The starting design is a 67-residue helical minibinder that lies against its target, an MmcQ family protein, mainly along its second helix.

Target: MGTLFPASSSAKMNKGEKMFLEHYFDRYTFQPEKGLAYGFEKREAGYAYQCPVLSDTFLLKVSVCDRKISFQVYDQDTGDEYIQIHQEQLQGNFVGQVREACHESLARIRQACFEVEEFLYPQAKRLMAYISLHYQGTIEYLWERSPESGAIRHRDTLKWYGVFMTIDWKKLDAGKSGKIEVLNVKSDQVAHFIQQKGIYPAFHMNKKYWVSIPLDGTIADEELFALVDSSWQLTKKGK

Starting design: SRAAERLKEHLRTQGVELSAEEEISLDGALNDDLLDDEVVEEIVEMIAEDHPDVDPDELREVLREVR

Modelled complex:
């Protein structure tokens, strides 16, 4: 009779550890027809694919459910999940080889089965559709060191009525994490708006005249668009 | 803008490296056609917050020179 504590560590992740490649698919959307052609199988709750990695030593299992991708790596001899791939402090040659093999397989899957999305949040896409339709505006990416940030400018004067940024959520709200797309707009009612949930004192714009709006849907589209319209009017004529 | 380039050059001569985010903020604040006293103070306050060894009166002088 053996005492058995095989650490089935599949569910055990230390708080605060980064998952291996946890953001690798953030700007990508699964295309079912491309996935099926690649070898994904339709399941009750989405799509599934698996392939061997590192000379059949491990099995990479990939699932797509509600347009979200997840993956797990299993040791084919034991059937246990290989959670060491996620343990950032482990940097040996063997773990490195497993990570590289999985990354290569996931890269091929992303290239073949996914399409890039310009925006992380659906509200950002709706915002830019509104601005394009009503003002013929676009995000102009003016900063080499900040390629995910740009200005939204009047076509004639080049005055800014919006500044789009992709930032860490915690820079706007310390209790939050992950990446957030933010629109900064000019306002003549800053003190009023920053008391509302979902509107913040401006991030890296003058807090006296600008507010920051995370594009996570907390502020309804109608209110967001009204703030854009007001900013456009306030910045009209280059003053 | 010309004012933004002039101010960035001044800071560079002082050994100050603006962060990527400060660069956005500076360019945004200097996007106005009018560098009134309120905008000048806004810029000075922003830079002084992250770079306390920079002389705010020198910053004011540079900004008023490009007005």
């Amino acid at each position: 009779m053996g005492t058995l504590f095989p650490a089935s560590s599949s569910a055990k992740m230390n708080k605060g550890e980064k998952m291996f490649l946890e953001h690798y698919f953030d700007r990508y959307t699964f295309q079912p027809e491309k996935g099926l052609a690649y070898g994904f199988e339709k399941r009750e709750a989405g799509y599934a694919y698996q392939c061997p990695v590192l000379s059949d030593t491990f099995l990479l299992k990939v699932s797509v459910c509600d347009r979200k991708i997840s993956f797990q790596v299993y040791d084919q001899d034991t059937g246990d999940e290989y959670i060491q791939i996620h343990q950032e402090q482990l940097q040996g040659n063997f773990v490195g080889q497993v990570r590289e093999a999985c990354h290569e397989s996931l890269a091929r899957i992303r290239q073949a089965c996914f399409e890039v999305e310009e925006f992380l949040y659906p509200q950002a896409k709706r915002l830019m559709a509104y601005i394009s339709l009503h003002y013929q505006g676009t995000i102009e990416y003016l900063w080499e060191r900040s390629p995910e940030s740009g200005a939204i400018r009047h076509r004639d004067t080049l005055k800014w009525y919006g500044v789009f940024m992709t930032i860490d959520w915690k820079k706007l709200d310390a209790g939050k994490s992950g990446k957030i797309e933010v629109l900064n707009v000019k306002s003549d009612q800053v003190a009023h708006f920053i008391q509302q949930k979902g509107i913040y004192p401006a991030f890296h714009m003058n807090k006296k005249y600008w507010v920051s709006i995370p594009l996570d849907g907390t502020i309804a589209d109608e209110e967001l668009f009204a703030l854009v319209d007001s900013s456009w009017q306030l910045t009209k004529k280059g003053k | 803008s010309r004012a933004a380039e002039r101010l960035k050059e001044h800071l560079r001569t002082q050994g100050v490296e603006l962060s990527a985010e400060e660069e956005i903020s500076l360019d945004g604040a200097l996007n106005d056609d009018l560098l009134d006293d309120e905008v000048v103070e806004e810029i000075v306050e922003m830079i002084a917050e992250d770079h306390p060894d920079v002389d705010p009166d020198e910053l004011r002088e540079v900004l008023r020179e490009v007005r």

On that helix, Ala20, Glu23, Ile24 and Asp27 cover the target's Trp143, Arg145 and Met165. The binder's Glu21 and Ser25 meet the target's His204, while Asn31 and Asp32 reach its Trp160 and Lys159. The third helix touches the target loop from Asn206 to Tyr209. Throughout, residues numbered above 100 are the target's and the rest are the binder's. All structures and effects on binding described here are computed, not measured.

What does E17D/A20G/H51N do to the starting design?

Prediction: The variant ranks better and becomes the working design. Glu17, in a loop, had no stable partner, whereas the shorter Asp17 forms a salt bridge with Arg145, which loses its bridge to Glu23. Gly20 only grazes Arg145, where alanine rested against it, and Asp32 gains a hydrogen bond to Trp210. Position 51 stays out of the interface. The arginine may be better accommodated, though no single substitution can take the credit.

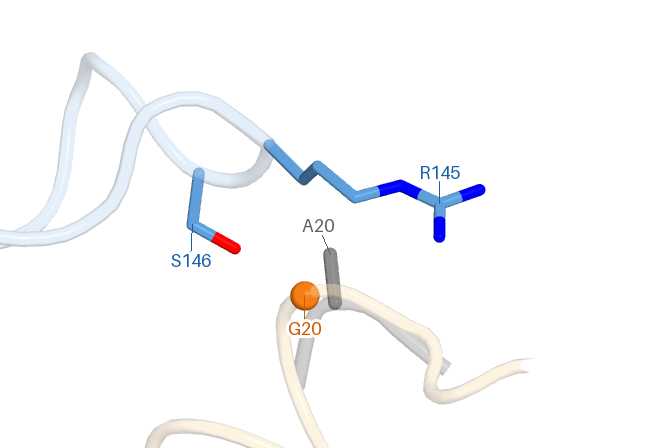
A20G beside the target's Arg145 and Ser146, with the old side chain in gray, the new in orange and target residues in blue. Here and below, any dashes link polar atoms that lie close in one sampled model; a bond that most other predictions lack is treated as absent in the text.

Does adding a negative charge to the second helix with N31D matter?

Prediction: Predicted binding is about the same, so Asn31 stays. Aspartate keeps the contacts with Lys159 and Trp160 but loses a hydrogen bond to the backbone of Leu158, plausibly because its side chain cannot donate one. That bond appears dispensable.

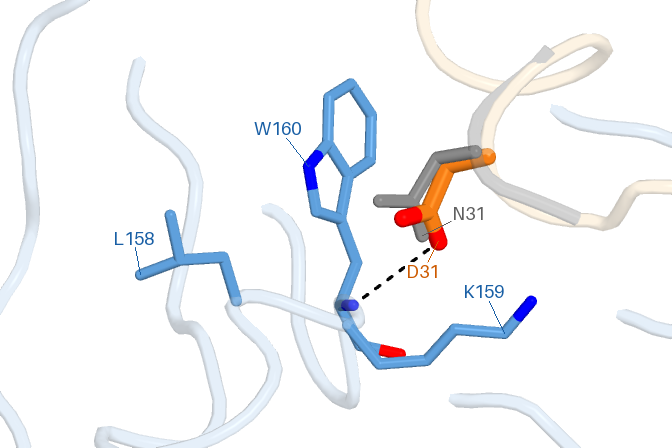
N31D with the target's Leu158, Lys159 and Trp160.

What happens with two new leucines, S25L/I43L?

Prediction: This variant scores far above the working design and replaces it. Ser25 made a hydrogen bond to the backbone of His204; Leu25 instead nestles against His204 and Met205. Position 43 has no lasting target contact before or after. Elsewhere, Asp32 meets Lys186 and the backbone of Leu34 bonds to Asn206. Burying nonpolar surface at position 25 is the likeliest explanation, although Leu43 could contribute indirectly.

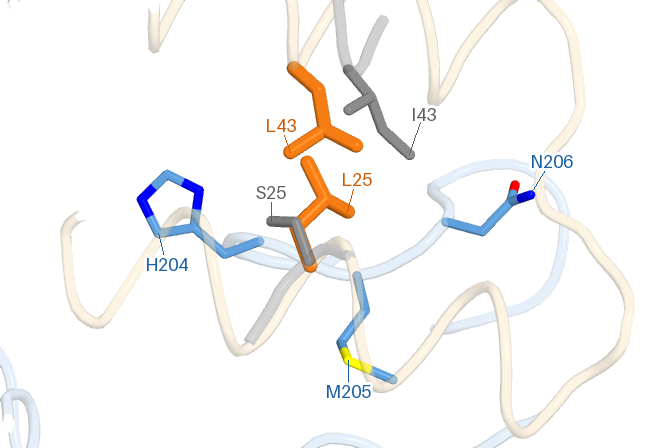
S25L/I43L, shown with the target's His204, Met205 and Asn206.

How does D17Y/L35P/V39I fare?

Prediction: It is far less likely to bind, by the model, and is dropped. Uncharged Tyr17 gives up the salt bridge to Arg145, while Ile39 touches Asn206 much as valine did. Position 35 has no steady contact itself, but its neighbour Leu34 lets go of Asn206 and Tyr209. Both the missing charge and a loop constrained by proline could be responsible.

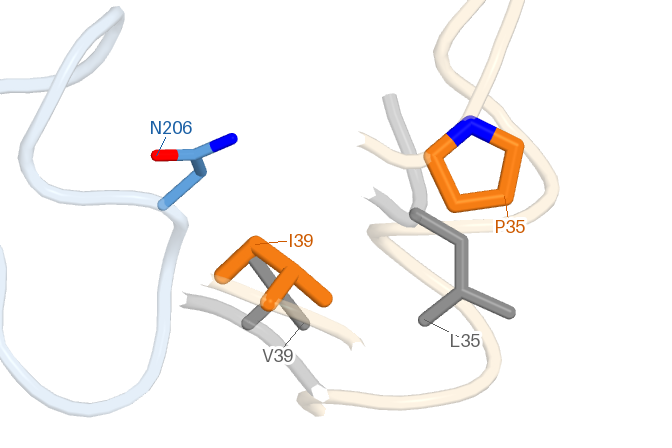
V39I and L35P with the target's Asn206.

What follows from E23K/L34V/E38Y?

Prediction: The variant ranks worse and is not kept. Lys23 hardly reaches Trp143, on which glutamate rested. Val34 still touches Tyr209 but lacks the backbone bond to Asn206, and Asp36 loses its salt bridge with Lys208. Tyr38 gains contacts with Asn206 and Lys207 where glutamate only brushed Lys208, but these apparently do not make up for the losses.

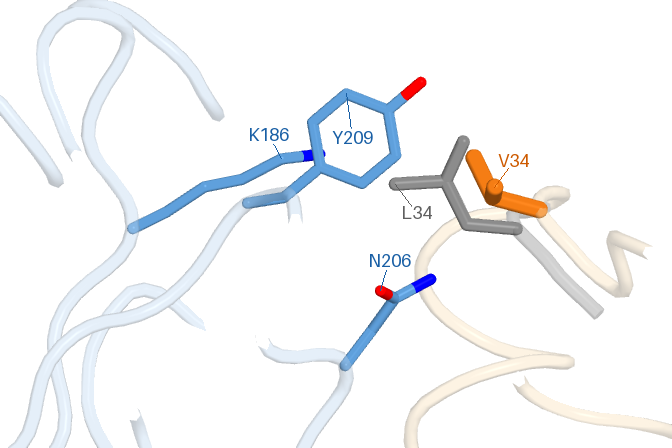
L34V with the target's Lys186, Asn206 and Tyr209.

What about L30F, which puts an aromatic ring on the second helix?

Prediction: Predicted binding is stronger, and Phe30 joins the working design. Neither leucine nor phenylalanine here has a steady contact with the target, and some contacts elsewhere disappear, including the bond from Asn31 to Leu158. The contacts do not explain the gain; an effect on the binder's own packing is one possibility.

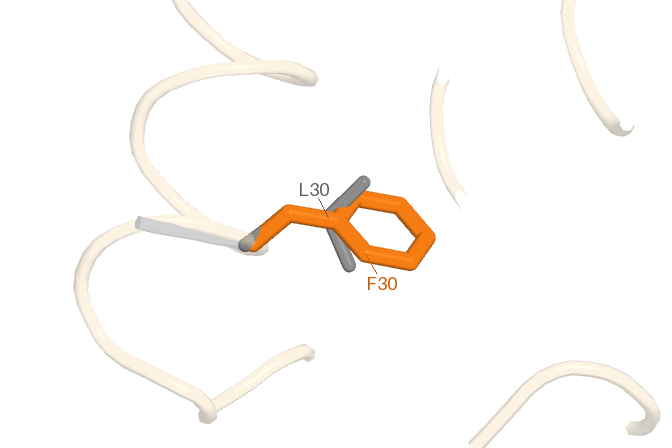
L30F, with no target residue near enough to be drawn.

Does the flexible side chain of I24M make a difference?

Prediction: The two designs score about level, and Ile24 remains. Methionine lies against Trp143 and Met165 just as isoleucine does, suggesting that this hydrophobic patch accepts another nonpolar side chain of similar volume.

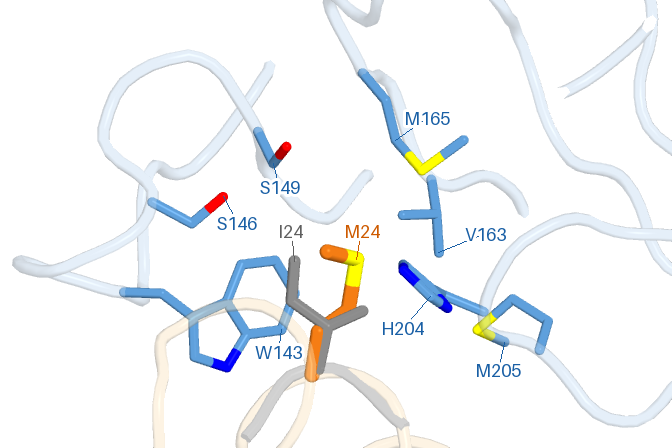
I24M among target residues including Trp143, Val163 and Met165.

What if position 31 turns nonpolar, with N31V?

Prediction: This scores below the working design, which keeps its asparagine. Valine touches Lys159 and Trp160 and retains the bond from its own backbone to Lys159, but its side chain cannot hydrogen-bond to the backbone of Trp160. Asparagine and aspartate both make that bond and rank alike, so it is probably what this position contributes.

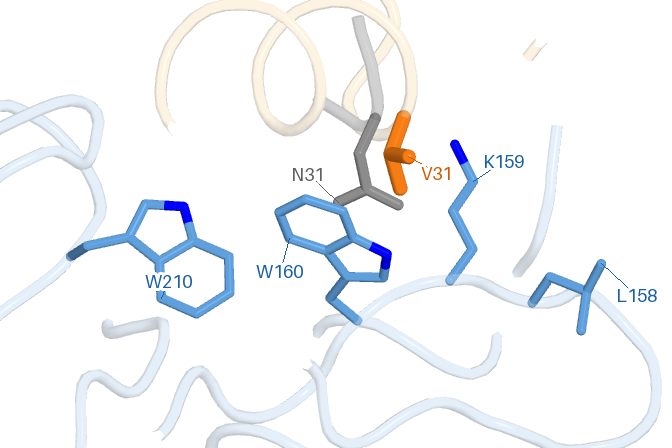
N31V beside the target's Leu158, Lys159, Trp160 and Trp210.

Where does G20D/E23R/I24L land?

Prediction: It ranks far worse and is set aside. Asp20 makes contacts that glycine could not, a salt bridge with Arg145 and a hydrogen bond to the backbone of Ser146. Leu24 keeps isoleucine's partners and adds His204. Arg23, however, leaves Trp143 and brings a positive charge close to Arg145. That repulsion, perhaps with crowding at position 20, may outweigh the added contacts.

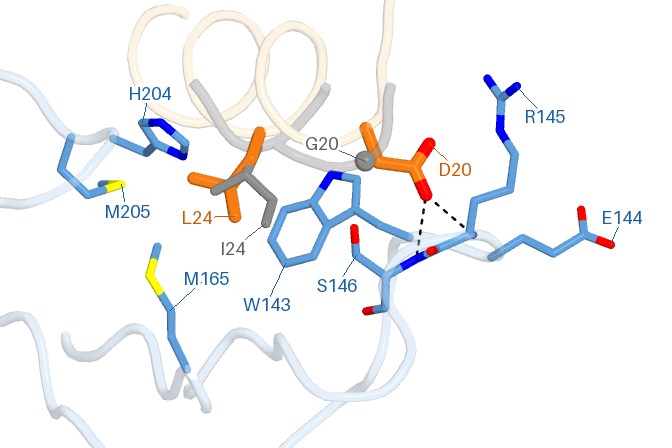
I24L and G20D with target residues including Trp143, Arg145, Ser146 and Met165.

What comes of restoring two starting residues with G20A/L25S?

Prediction: Predicted binding is much weaker, so Gly20 and Leu25 stay. Alanine leans on Arg145 again, and serine trades leucine's packing against His204 and Met205 for its old hydrogen bond to the target backbone. Met46 also parts from His204, and Asp36 loses its bond to Asn206. This supports the case for a hydrophobic residue at position 25, though again it has not changed alone.

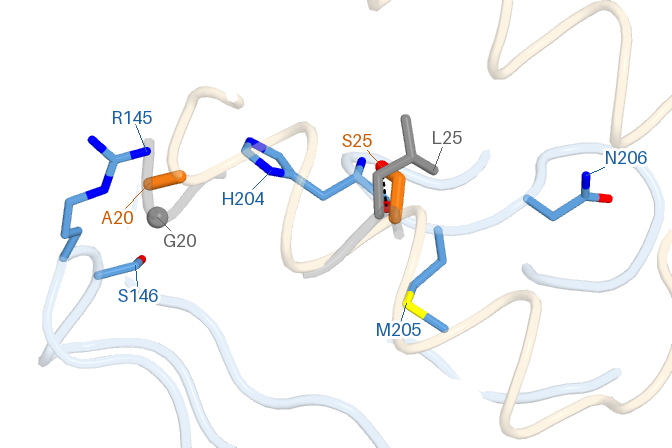
L25S and G20A with the target's Arg145, Ser146, His204, Met205 and Asn206.

How does the design respond to E21K/I24G?

Prediction: The variant scores far below the working design and is discarded. Glu21 had a salt bridge with Lys171 and a hydrogen bond to His204; lysine makes neither, though it still touches the histidine. Gly24 has no side chain to cover Trp143 and Met165, and Glu23 slips off Trp143 too. The reversed charge, the uncovered patch and glycine's tendency to loosen a helix could all contribute.

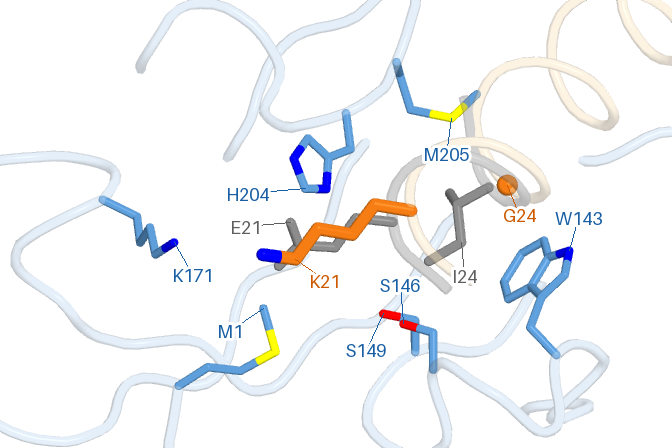
I24G and E21K with target residues including Trp143, Lys171 and His204.

Does M46L, on the third helix, shift anything?

Prediction: By the model it is about as likely to bind, and Met46 is retained. Both side chains rest on His204, so either seems to supply enough nonpolar surface there.

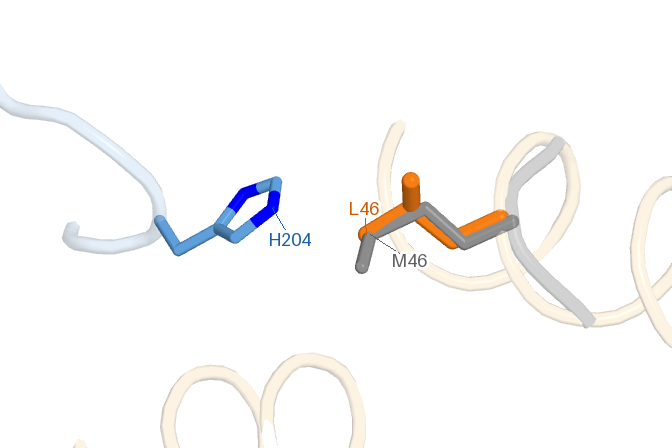
M46L next to the target's His204.

What is the effect of E21D/E23N/E42R?

Prediction: Predicted binding is weaker, and all three glutamates stay. Asp21 holds on to His204 but, being shorter, no longer pairs with Lys171. Asn23 only skims Trp143, where glutamate lay against the ring. At position 42, a salt bridge with Lys207 gives way to two positive charges close together. Each change is a plausible cost, and their shares cannot be separated.

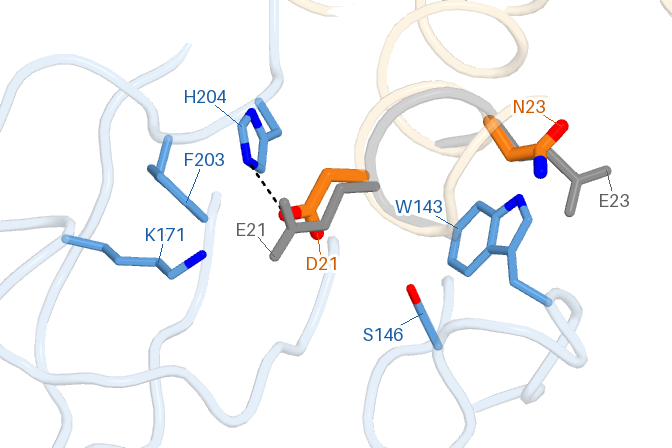
E21D and E23N with target residues including Trp143, Lys171 and His204.

What does D36F do in the loop leading to the third helix?

Prediction: It ranks far worse, so Asp36 is kept. Aspartate made a hydrogen bond to Asn206 and a salt bridge with Lys208. Phenylalanine replaces these with packing against Lys208 and Tyr209, and farther away Glu23 loses touch with Trp143. Since this is the only substitution, the result suggests that the polar, positively charged target loop is better served here by a carboxylate than by a ring.

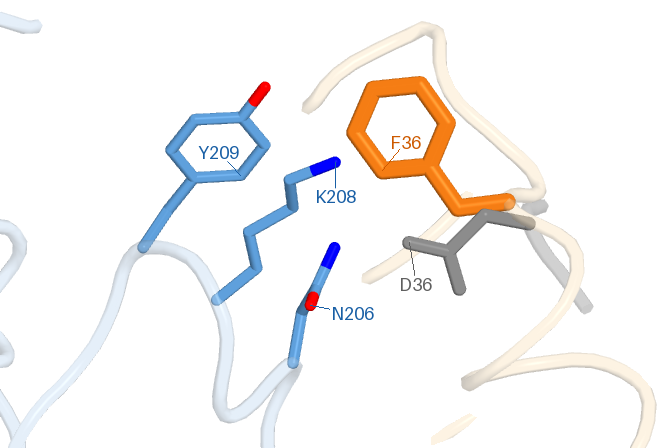
D36F with the target's Asn206, Lys208 and Tyr209.

And a larger side chain at the hydrophobic patch, I24F?

Prediction: The model finds this variant far less likely to bind, and it is not carried forward. Phenylalanine keeps isoleucine's contacts with Trp143 and Met165 and also reaches Ser149, Trp160, Val163, His204 and Met205, while Met46 comes away from His204. Given that methionine is tolerated, the rigid ring may be too bulky to let the binder settle. Touching more residues need not mean fitting better.

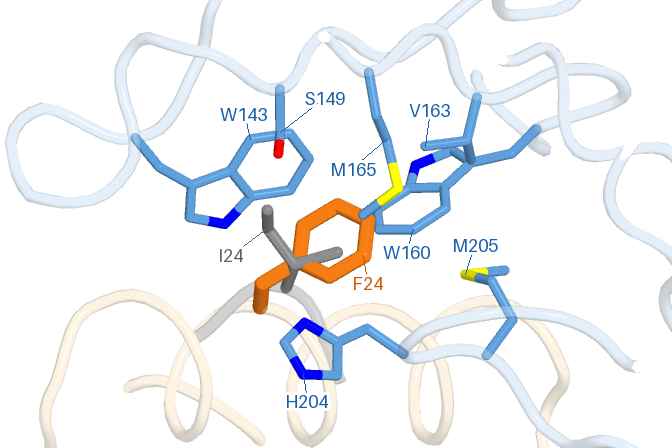
I24F among target residues including Trp143, Trp160, Met165 and His204.

Does moving a side-chain branch with L34I matter?

Prediction: The ranking is essentially unchanged, and Leu34 stays. Both isomers sit against Tyr209, which seems to accept either shape.

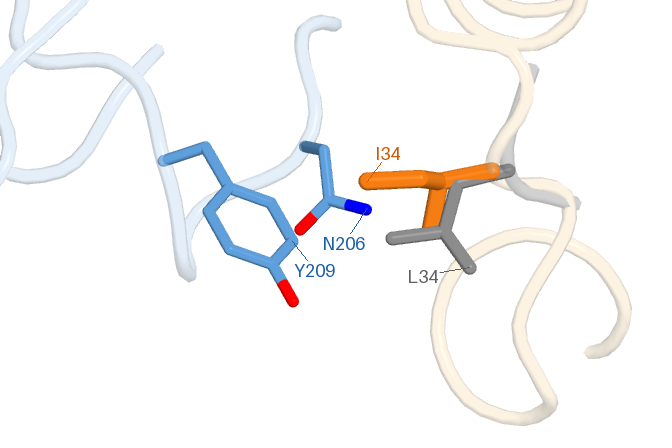
L34I beside the target's Asn206 and Tyr209.

The best design overall carries E17D/A20G/S25L/L30F/I43L/H51N. It ranks far better than the starting design, and its interface is predicted with confidence.

Final design: SRAAERLKEHLRTQGVDLSGEEEILLDGAFNDDLLDDEVVEELVEMIAEDNPDVDPDELREVLREVR

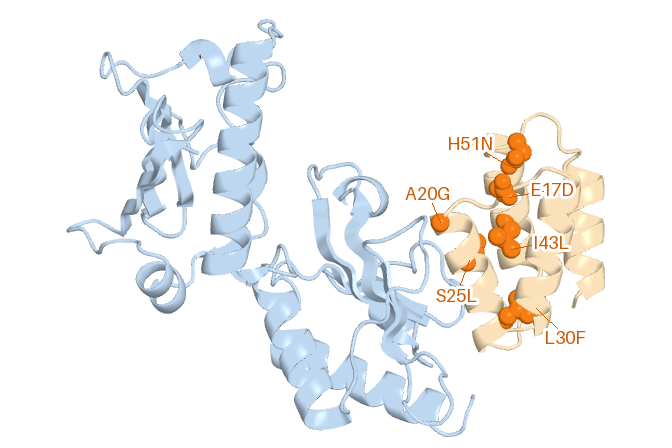
The whole final complex, with the target in pale blue, the binder in pale orange and the side chains that differ from the start as orange spheres.

Against this target, the predictions favor a helix with a compact hydrophobic centre and acidic residues around it. Position 24 suits a medium nonpolar side chain, isoleucine or methionine, on Trp143 and Met165, and leucine at 25 appears to suit His204 and Met205. Methionine or leucine at 46 also covers His204, and leucine or isoleucine at 34 covers Tyr209. Position 31 does best with a side chain that can hydrogen-bond to the backbone of Trp160, as asparagine and aspartate do. Phenylalanine is favored over leucine at 30, for reasons the interface does not show.

Around that centre, the binder's acids meet the target's positive charges. The clearest case is Asp36, with Lys208 and Asn206. Support for Asp17 with Arg145, Glu21 with Lys171 and Glu42 with Lys207 comes from combined substitutions, as does that for Gly20 and for Glu23 on Trp143. Asp32 and Asp33 pair with Lys186 and Lys159 in the model but are untested. The predictions argue against phenylalanine at 24 or 36 and valine at 31, and, less directly, against glycine at 24, proline at 35 and positive charges at 21, 23 or 42.